# Editing a nanobody against a pentapeptide repeat-containing protein

The target is a pentapeptide repeat-containing protein from the Rhizobium/Agrobacterium group.

Target sequence: MQCCSPAKPLVMTCYPKPHNIRERYAAGERHFADLDDDDDCYYDLTGADLRGAVFCGSRFIGDFTNANLEGADFSGCPIKTSIFTGAKLANATFYQASICGTNFLGADLRGANFLEADYYGYRFKSGDLPDH

Starting nanobody, numbered sequentially along the chain: QVQLQESGGGLVQAGGSLRLSCAASGTNFRIELMGWYRQAPGKEREFVAAILRSGSTNYADSVKGRFTISRDNAKNTVYLQMNSLKPEDTAVYYCAVFGFNLVTLRLYEYWGQGTQVTVSS

The predicted pose of the binder on its target:
């Protein structure tokens, strides 16, 4: 089973990680290869503008509630328990991502690609979408 | 909190059939994925089959063509029809459900207690 270990409530035992991702993006950076999920702590990216961001297969937990992620690339990323509630994810890709416990309620998934994403052993097929 | 009630296991001769059922009950929950996993003695638990809320299904290669998963939305129940059973299908079969609570938006997974399936030669 390739999915992340379920078990802990999302982010209930951690404060958000200090980070400067919003500032890096505003300065023109688009590739974020240095993210991590150390101590099961998450990045607070609520409402962030991250259109076209590429996460380079990084393993991390993000709160992307209401974020703009149009065209963002989560390919190969193990992102268990991340939150995409209300996020704009048109044309984003989760190709081969690990998305156990990930919440897409209210997200815009038009054109989003989940091919070969893993969800508790279920491997997404062409055209499959998570509940949104 | 979601509670799971599994049924349908037992002893069957090779070539026979069994149908497993798993009913989920509770309030204010939304089940995205319902699935069956199994664990044979001395082996790790393995994926058998799962079905998304949309109805899309996925099967382990070892059971493809012999097992059929289905879901009854009115009863929040998942079924596994197991045909052409082989001794190597002998295992404890676990139902699992994954989703979120509609009020708290908390993510969850719940596992059944398991039901024994024994296929004799």

All structures and changes in binding here are computed predictions, with no measurement to confirm them.

## Design 1: leucine 33 to phenylalanine, leucine 52 to glycine

The binder's Leu33, in CDR1, rests against target Tyr119, Tyr120 and Tyr122, and its Leu52, in CDR2, also touches Tyr122. Enlarging one and removing the other's side chain is expected to hurt binding badly. No reliable binding pose emerges. Crowding at 33 or lost packing at 52 could each be responsible.

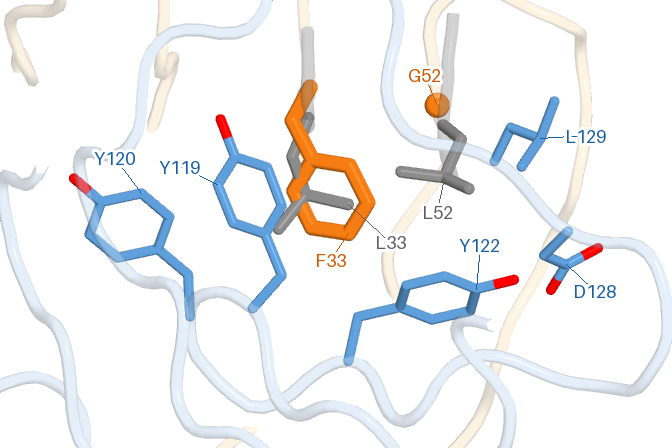
Leucine 33 to phenylalanine and leucine 52 to glycine near target Tyr119, Tyr120 and Tyr122, with old side chains gray, new ones orange and target residues blue. Here and below, any dashes link polar atoms that lie close in one sampled model; the discussion ignores those that don't recur across predictions.

## Design 2: leucine 52 to isoleucine, threonine 57 to isoleucine

In the starting binder, Leu52 touches target Tyr122, and the Thr57 backbone hydrogen-bonds to target Lys125. The two isoleucines are expected to hurt. Both contacts survive, while target Asp131 gains a salt bridge with binder Arg53 but also lies close to binder Glu32. Repulsion between the two acids may contribute.

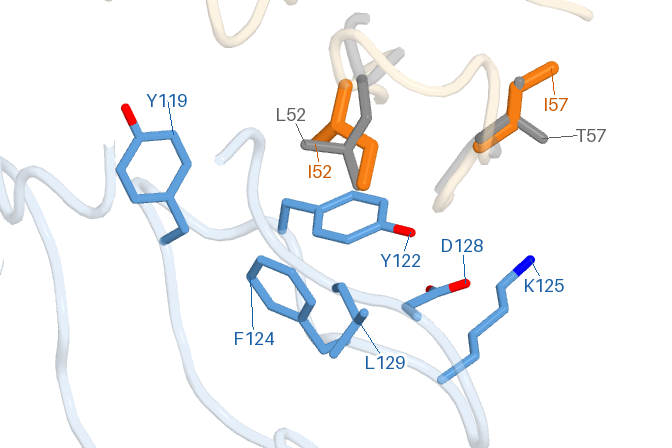
Leucine 52 to isoleucine and threonine 57 to isoleucine, with target Tyr122, Phe124 and Lys125.

## Design 3: glutamate 32 to arginine, threonine 57 to isoleucine

Binder Glu32 lies against target Tyr119, Pro130 and Asp131, hydrogen-bonding to the tyrosine and the aspartate's backbone. Binder Thr57 holds target Lys125 through its backbone. This pair is expected to help, and it becomes the current lead.

Arg32 forms a salt bridge with Asp131 and a hydrogen bond to target Asn103, while Ile57 keeps the backbone bond. Binder Leu52 and Asn58 gain packing against target Phe124 and Lys125, respectively. Replacing an acid beside Asp131 plausibly suits the site, though the two edits cannot be separated here.

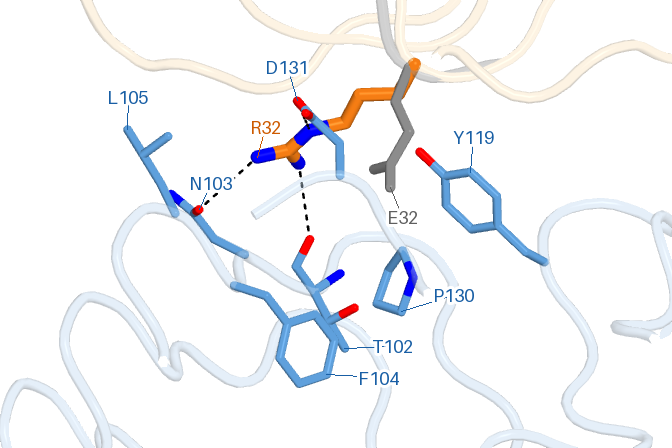
Glutamate 32 to arginine, with target Asn103, Tyr119 and Asp131.

## Design 4: leucine 52 to tryptophan, phenylalanine 98 to leucine

The current lead's Leu52 sits among target Tyr122, Phe124 and Asp128, and its Phe98, in CDR3, meets target Tyr120. Together the edits are expected to hurt severely. The binder can no longer be placed with confidence. Tryptophan may be too large for its site, but the smaller residue at 98 could also matter.

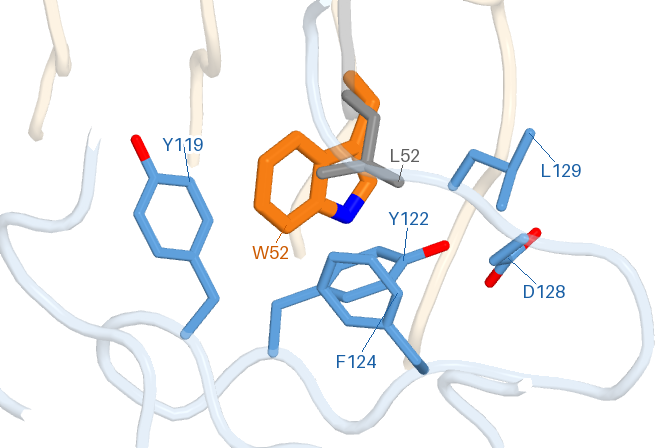
Leucine 52 to tryptophan, overlaid on the earlier pose, with target Tyr122, Phe124 and Asp128.

## Design 5: leucine 102 to glutamate

Leu102, in the binder's CDR3, has no lasting contact with the target. A glutamate here is expected to help, and it joins Arg32 and Ile57 in the current lead.

Glu102 makes no steady contact either. However, binder Phe100 and Leu105 now touch target Leu10, and the two leucines share a backbone hydrogen bond. The effect is probably indirect: a charged side chain that prefers water may favor a loop shape that reaches the target's N-terminal stretch.

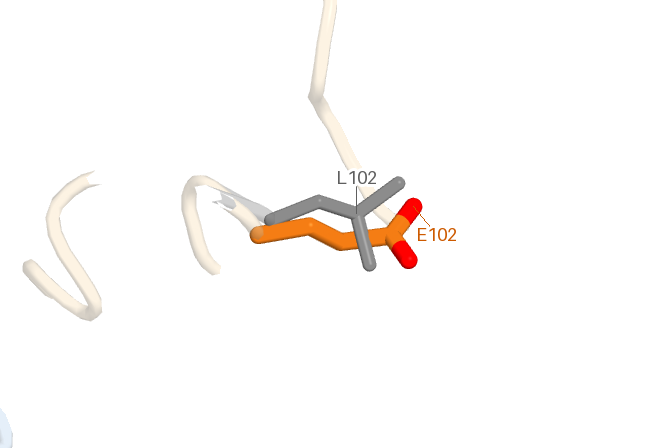
Leucine 102 to glutamate, with no target residue near enough to draw.

## Design 6: phenylalanine 98 to tyrosine, leucine 105 to aspartate

Binder Phe98 leans on target Tyr120, and binder Leu105 pairs with target Leu10. Making both more polar is expected to hurt greatly. With no dependable pose, the cause is uncertain, though aspartate would be a poor packing partner for a leucine.

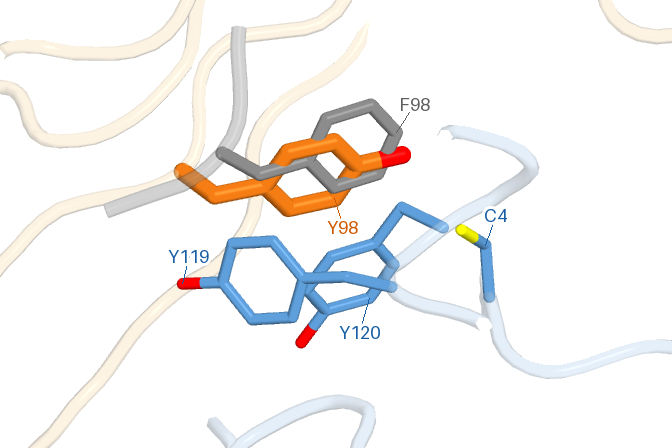
Phenylalanine 98 to tyrosine, with target Cys4, Tyr119 and Tyr120.

## Design 7: arginine 30 to glutamine, leucine 107 to phenylalanine

Arg30 in CDR1 forms a salt bridge with target Asp131, while Leu107 in CDR3 touches target Lys8, Pro9, Leu10 and Gly101. These edits are expected to hurt by a wide margin. Gln30 only grazes Asp131, and Phe107 keeps Gly101 but trades the N-terminal residues for target Tyr119 and Tyr120. Both the lost charge pair and the shifted packing are plausible causes.

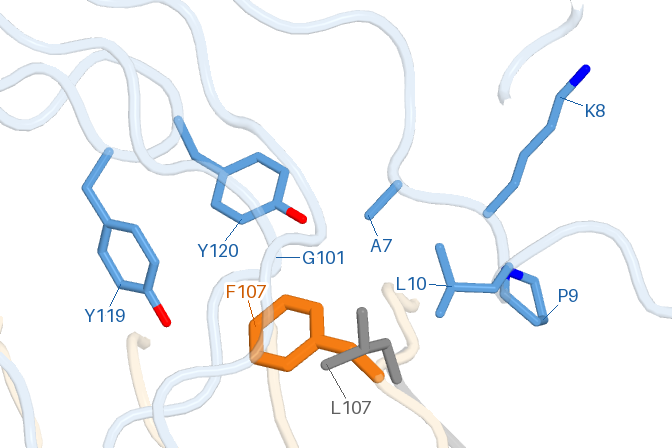
Leucine 107 to phenylalanine, with target Lys8, Pro9, Leu10, Gly101 and Tyr120.

## Design 8: isoleucine 57 to alanine

The binder's Ile57 engages target Lys125 through a backbone hydrogen bond. Trimming its side chain is expected to hurt substantially. Ala57 keeps that bond, so the local contact does not explain the result. Elsewhere, binder Leu52 leaves target Tyr119, and framework Tyr37 and Arg45 leave target Met1, suggesting that isoleucine influences how the binder sits.

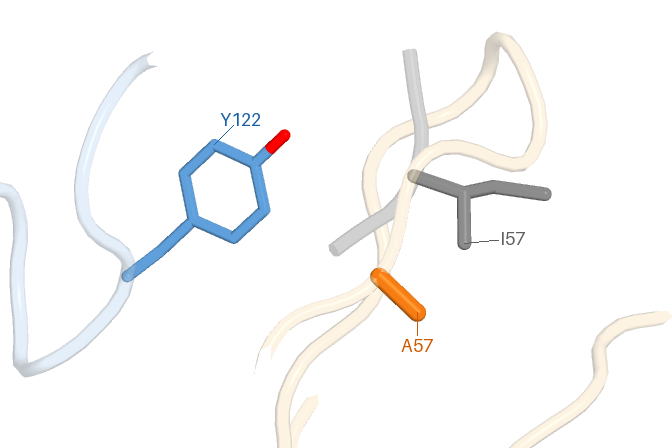
Isoleucine 57 to alanine, with target Tyr122.

## Design 9: leucine 33 to isoleucine, arginine 106 to lysine

In the current lead, Leu33 contacts target Tyr119 and Tyr122, and Arg106 in CDR3 contacts target Pro9. Both edits preserve chemical character. They are expected to hurt heavily, leaving no well-defined complex. Side-chain shape seems to matter at one or both positions.

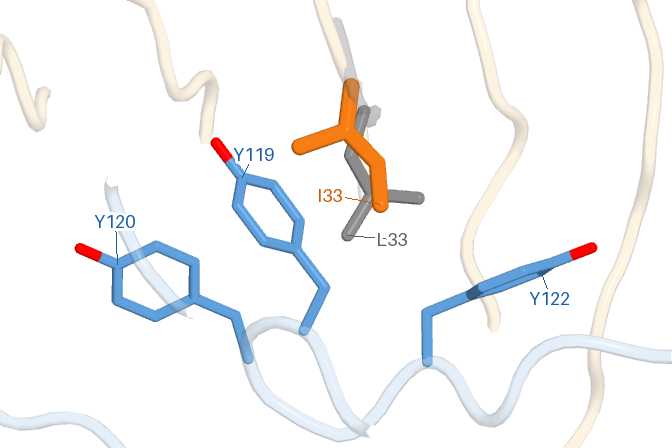
Leucine 33 to isoleucine, with target Tyr119, Tyr120 and Tyr122.

## Design 10: leucine 52 to phenylalanine

Binder Leu52 is surrounded by target Tyr119, Tyr122, Phe124 and Asp128. This single edit is expected to hurt sharply, and the pose becomes uncertain. Although the neighbors are largely aromatic, a rigid ring probably cannot fit the space that leucine fills.

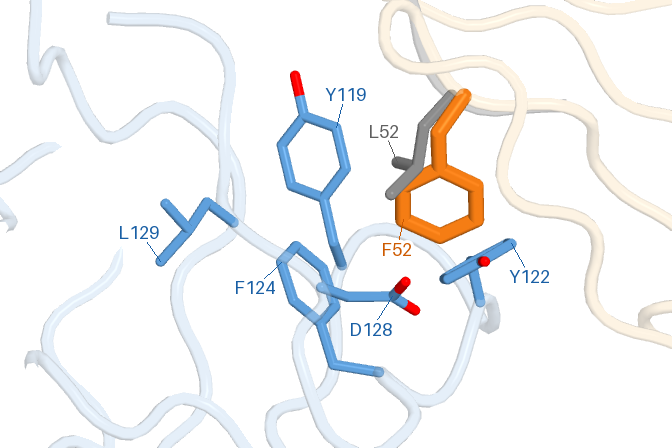
Leucine 52 to phenylalanine, overlaid on the earlier pose, with target Tyr119, Tyr122, Phe124 and Asp128.

## Design 11: leucine 33 to isoleucine

Binder Leu33, against target Tyr119 and Tyr122, now changes alone. The edit is expected to hurt badly, again without a trustworthy pose, so the loss in design 9 does not require Lys106. Isoleucine branches closer to the backbone, which may spoil the fit against the tyrosines.

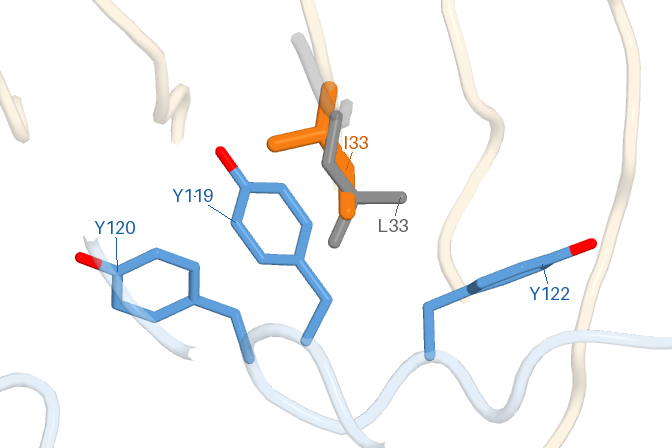
Leucine 33 to isoleucine beside target Tyr119, Tyr120 and Tyr122.

## Design 12: leucine 33 to arginine, leucine 52 to isoleucine

Both binder leucines touch target Tyr119 and Tyr122, and Leu52 also reaches target Phe124 and Asp128. Replacing them is expected to hurt severely. No convincing arrangement is found. A long, charged side chain in a nonpolar contact is a likely problem, though Ile52 may add to it.

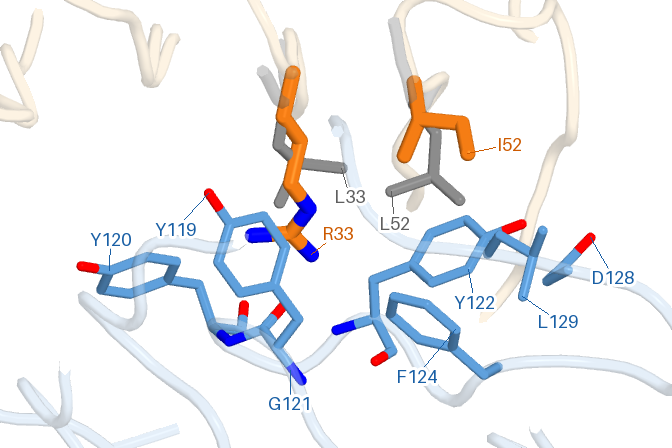
Leucine 33 to arginine and leucine 52 to isoleucine, overlaid on the earlier pose, with target Tyr119, Tyr122 and Phe124.

## Design 13: phenylalanine 98 to leucine, leucine 105 to valine

Two CDR3 side chains shrink: Phe98, which meets target Tyr120, and Leu105, which meets target Leu10. The combination is expected to hurt greatly, and the binder's placement is unresolved. Shorter side chains may fall short of their partners, but neither edit is tested alone.

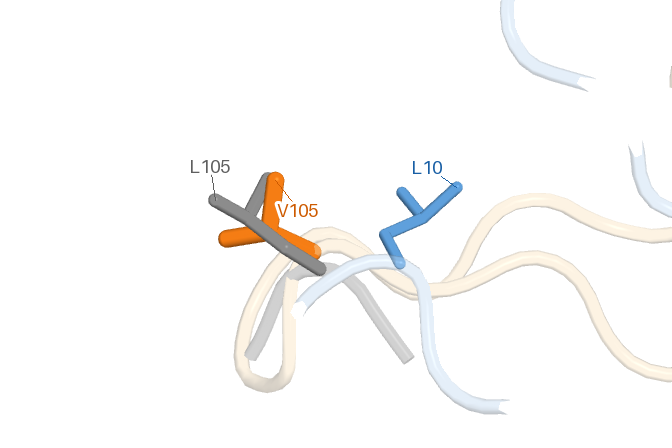
Binder leucine 105 to valine, overlaid on the earlier pose, with target Leu10.

## Design 14: isoleucine 57 to threonine, leucine 107 to tyrosine

Binder Ile57, bonded to target Lys125, returns to its starting identity. Binder Leu107 lies along target Lys8, Pro9, Leu10 and Gly101. The two edits are expected to hurt substantially.

Thr57 keeps the backbone bond, while Tyr107 touches target Ala7, Thr81, Gly101 and Tyr120, and binder Phe100 loses Leu10. Either edit could be costly: design 8 also removes Ile57, and design 7 shows a similar shift with a ring at 107.

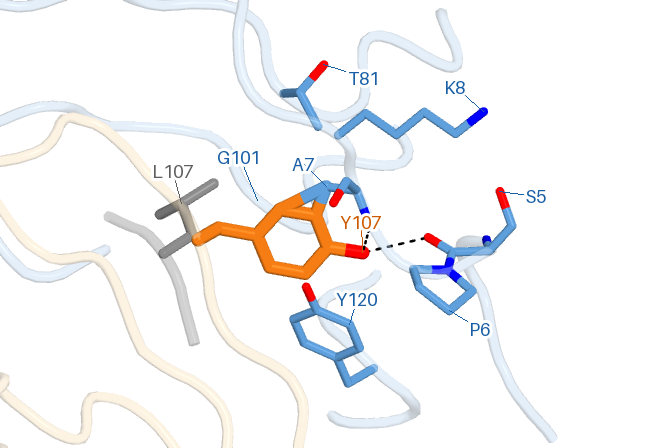
Leucine 107 to tyrosine, with target Ala7, Lys8, Thr81, Gly101 and Tyr120.

## Design 15: arginine 32 to serine, phenylalanine 98 to isoleucine

Binder Arg32 touches target Tyr119 and forms a salt bridge with target Asp131, and binder Phe98 rests on target Tyr120. The smaller pair is expected to help, so both edits enter the current lead.

Ser32 hydrogen-bonds to Asp131, and Ile98 retains Tyr120. Binder Arg30 gains packing against target Leu105 and Asp131, and framework Tyr37 against Tyr120, although binder Leu33 loses target Tyr122. Less bulk may let these neighbors settle closer, but neither edit can be credited alone.

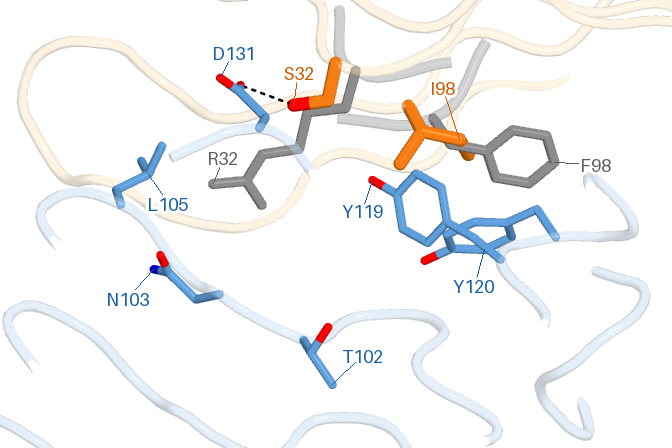
Arginine 32 to serine and phenylalanine 98 to isoleucine, with target Tyr119, Tyr120 and Asp131.

## Design 16: serine 32 to arginine, phenylalanine 100 to serine

The current lead's Ser32 hydrogen-bonds to target Asp131, and its Phe100 covers target Asn103 and Leu105. These edits are expected to hurt. Arg32 restores its salt bridge, but Ser100 scarcely reaches the target leucine. The charge pair apparently does not make up for the lost nonpolar packing.

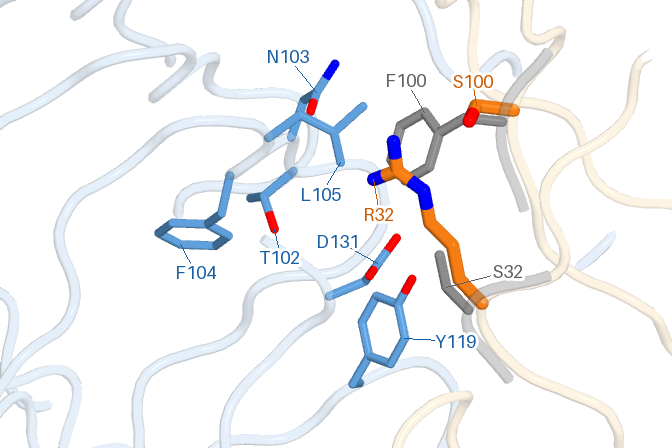
Serine 32 to arginine and phenylalanine 100 to serine, with target Asn103, Leu105 and Asp131.

## Design 17: leucine 33 to lysine, isoleucine 57 to glutamine

Binder Leu33 sits against target Tyr119, and the backbone of binder Ile57 bonds to target Lys125. Polar replacements at both are expected to hurt heavily. There is no reliable pose to inspect, but the result fits the sensitivity of each position in designs 8 and 11.

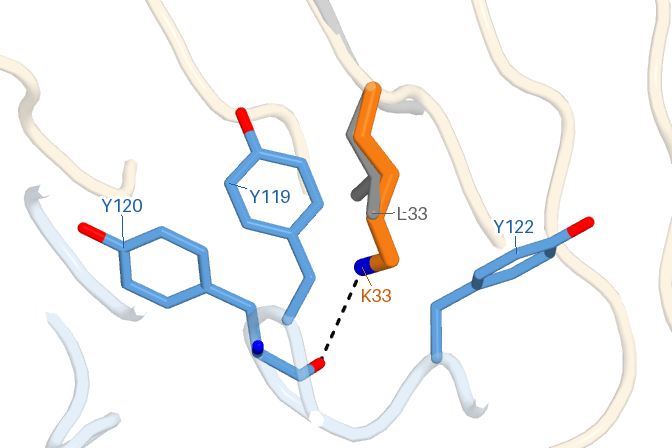
Leucine 33 to lysine, with target Tyr119, Tyr120 and Tyr122.

## Design 18: isoleucine 57 to alanine, phenylalanine 100 to leucine

Binder Ile57 bonds to target Lys125, and binder Phe100 spans target Asn103 and Leu105. Shrinking both is expected to hurt badly. Ala57 keeps its bond, Leu100 retains only the target leucine, and binder Ser32 switches its hydrogen bond from target Asp131 to Tyr119. Given design 8, alanine could explain much of the loss, leaving the role of Leu100 unclear.

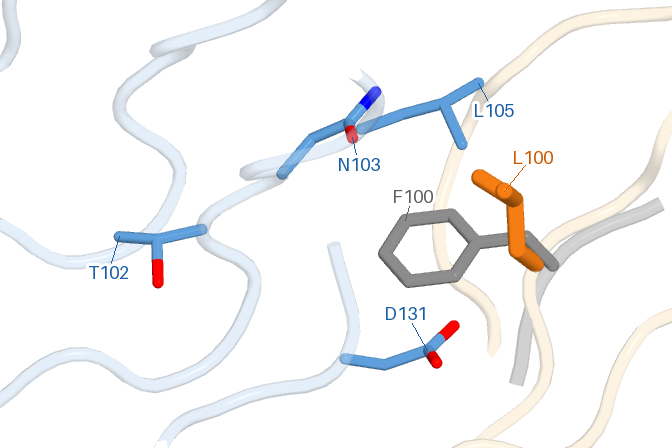
Phenylalanine 100 to leucine, with target Asn103, Leu105 and Asp131.

## The final design and what the target favors

Design 15 is the best overall and is predicted to bind far better than the start. It carries glutamate 32 to serine, threonine 57 to isoleucine, phenylalanine 98 to isoleucine and leucine 102 to glutamate.

Final sequence: QVQLQESGGGLVQAGGSLRLSCAASGTNFRISLMGWYRQAPGKEREFVAAILRSGSINYADSVKGRFTISRDNAKNTVYLQMNSLKPEDTAVYYCAVIGFNEVTLRLYEYWGQGTQVTVSS

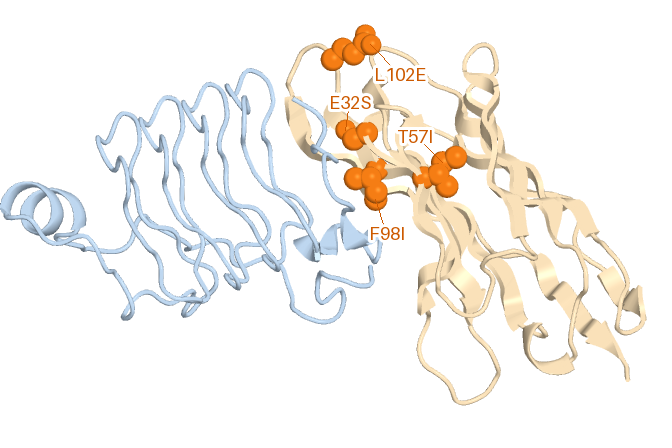
The final complex, with the target pale blue, the binder pale orange and side chains that differ from the start as orange spheres.

The predictions favor closely fitted nonpolar side chains against the target's aromatic stretch from Tyr119 to Phe124. Binder positions 33 and 52 prefer leucine over everything tried, and isoleucine at 98 suits target Tyr120 when paired with Ser32. The binder's unedited Tyr37, Phe47 and Asn58 also contact this stretch.

Around target Asp131, the favored binder offers a positive Arg30 and a small hydrogen-bonding Ser32, with aromatic Phe100 against target Asn103 and Leu105. Binder Ile57 and Glu102 appear to contribute indirectly, and leucine remains preferred at binder positions 105 and 107, though both change only in paired edits.

The predictions argue most directly against isoleucine at binder position 33, phenylalanine at 52 and alanine at 57. Paired edits also caution against an acid at 32, a positive charge at 33, a ring at 107, and giving up Arg30 or Phe100.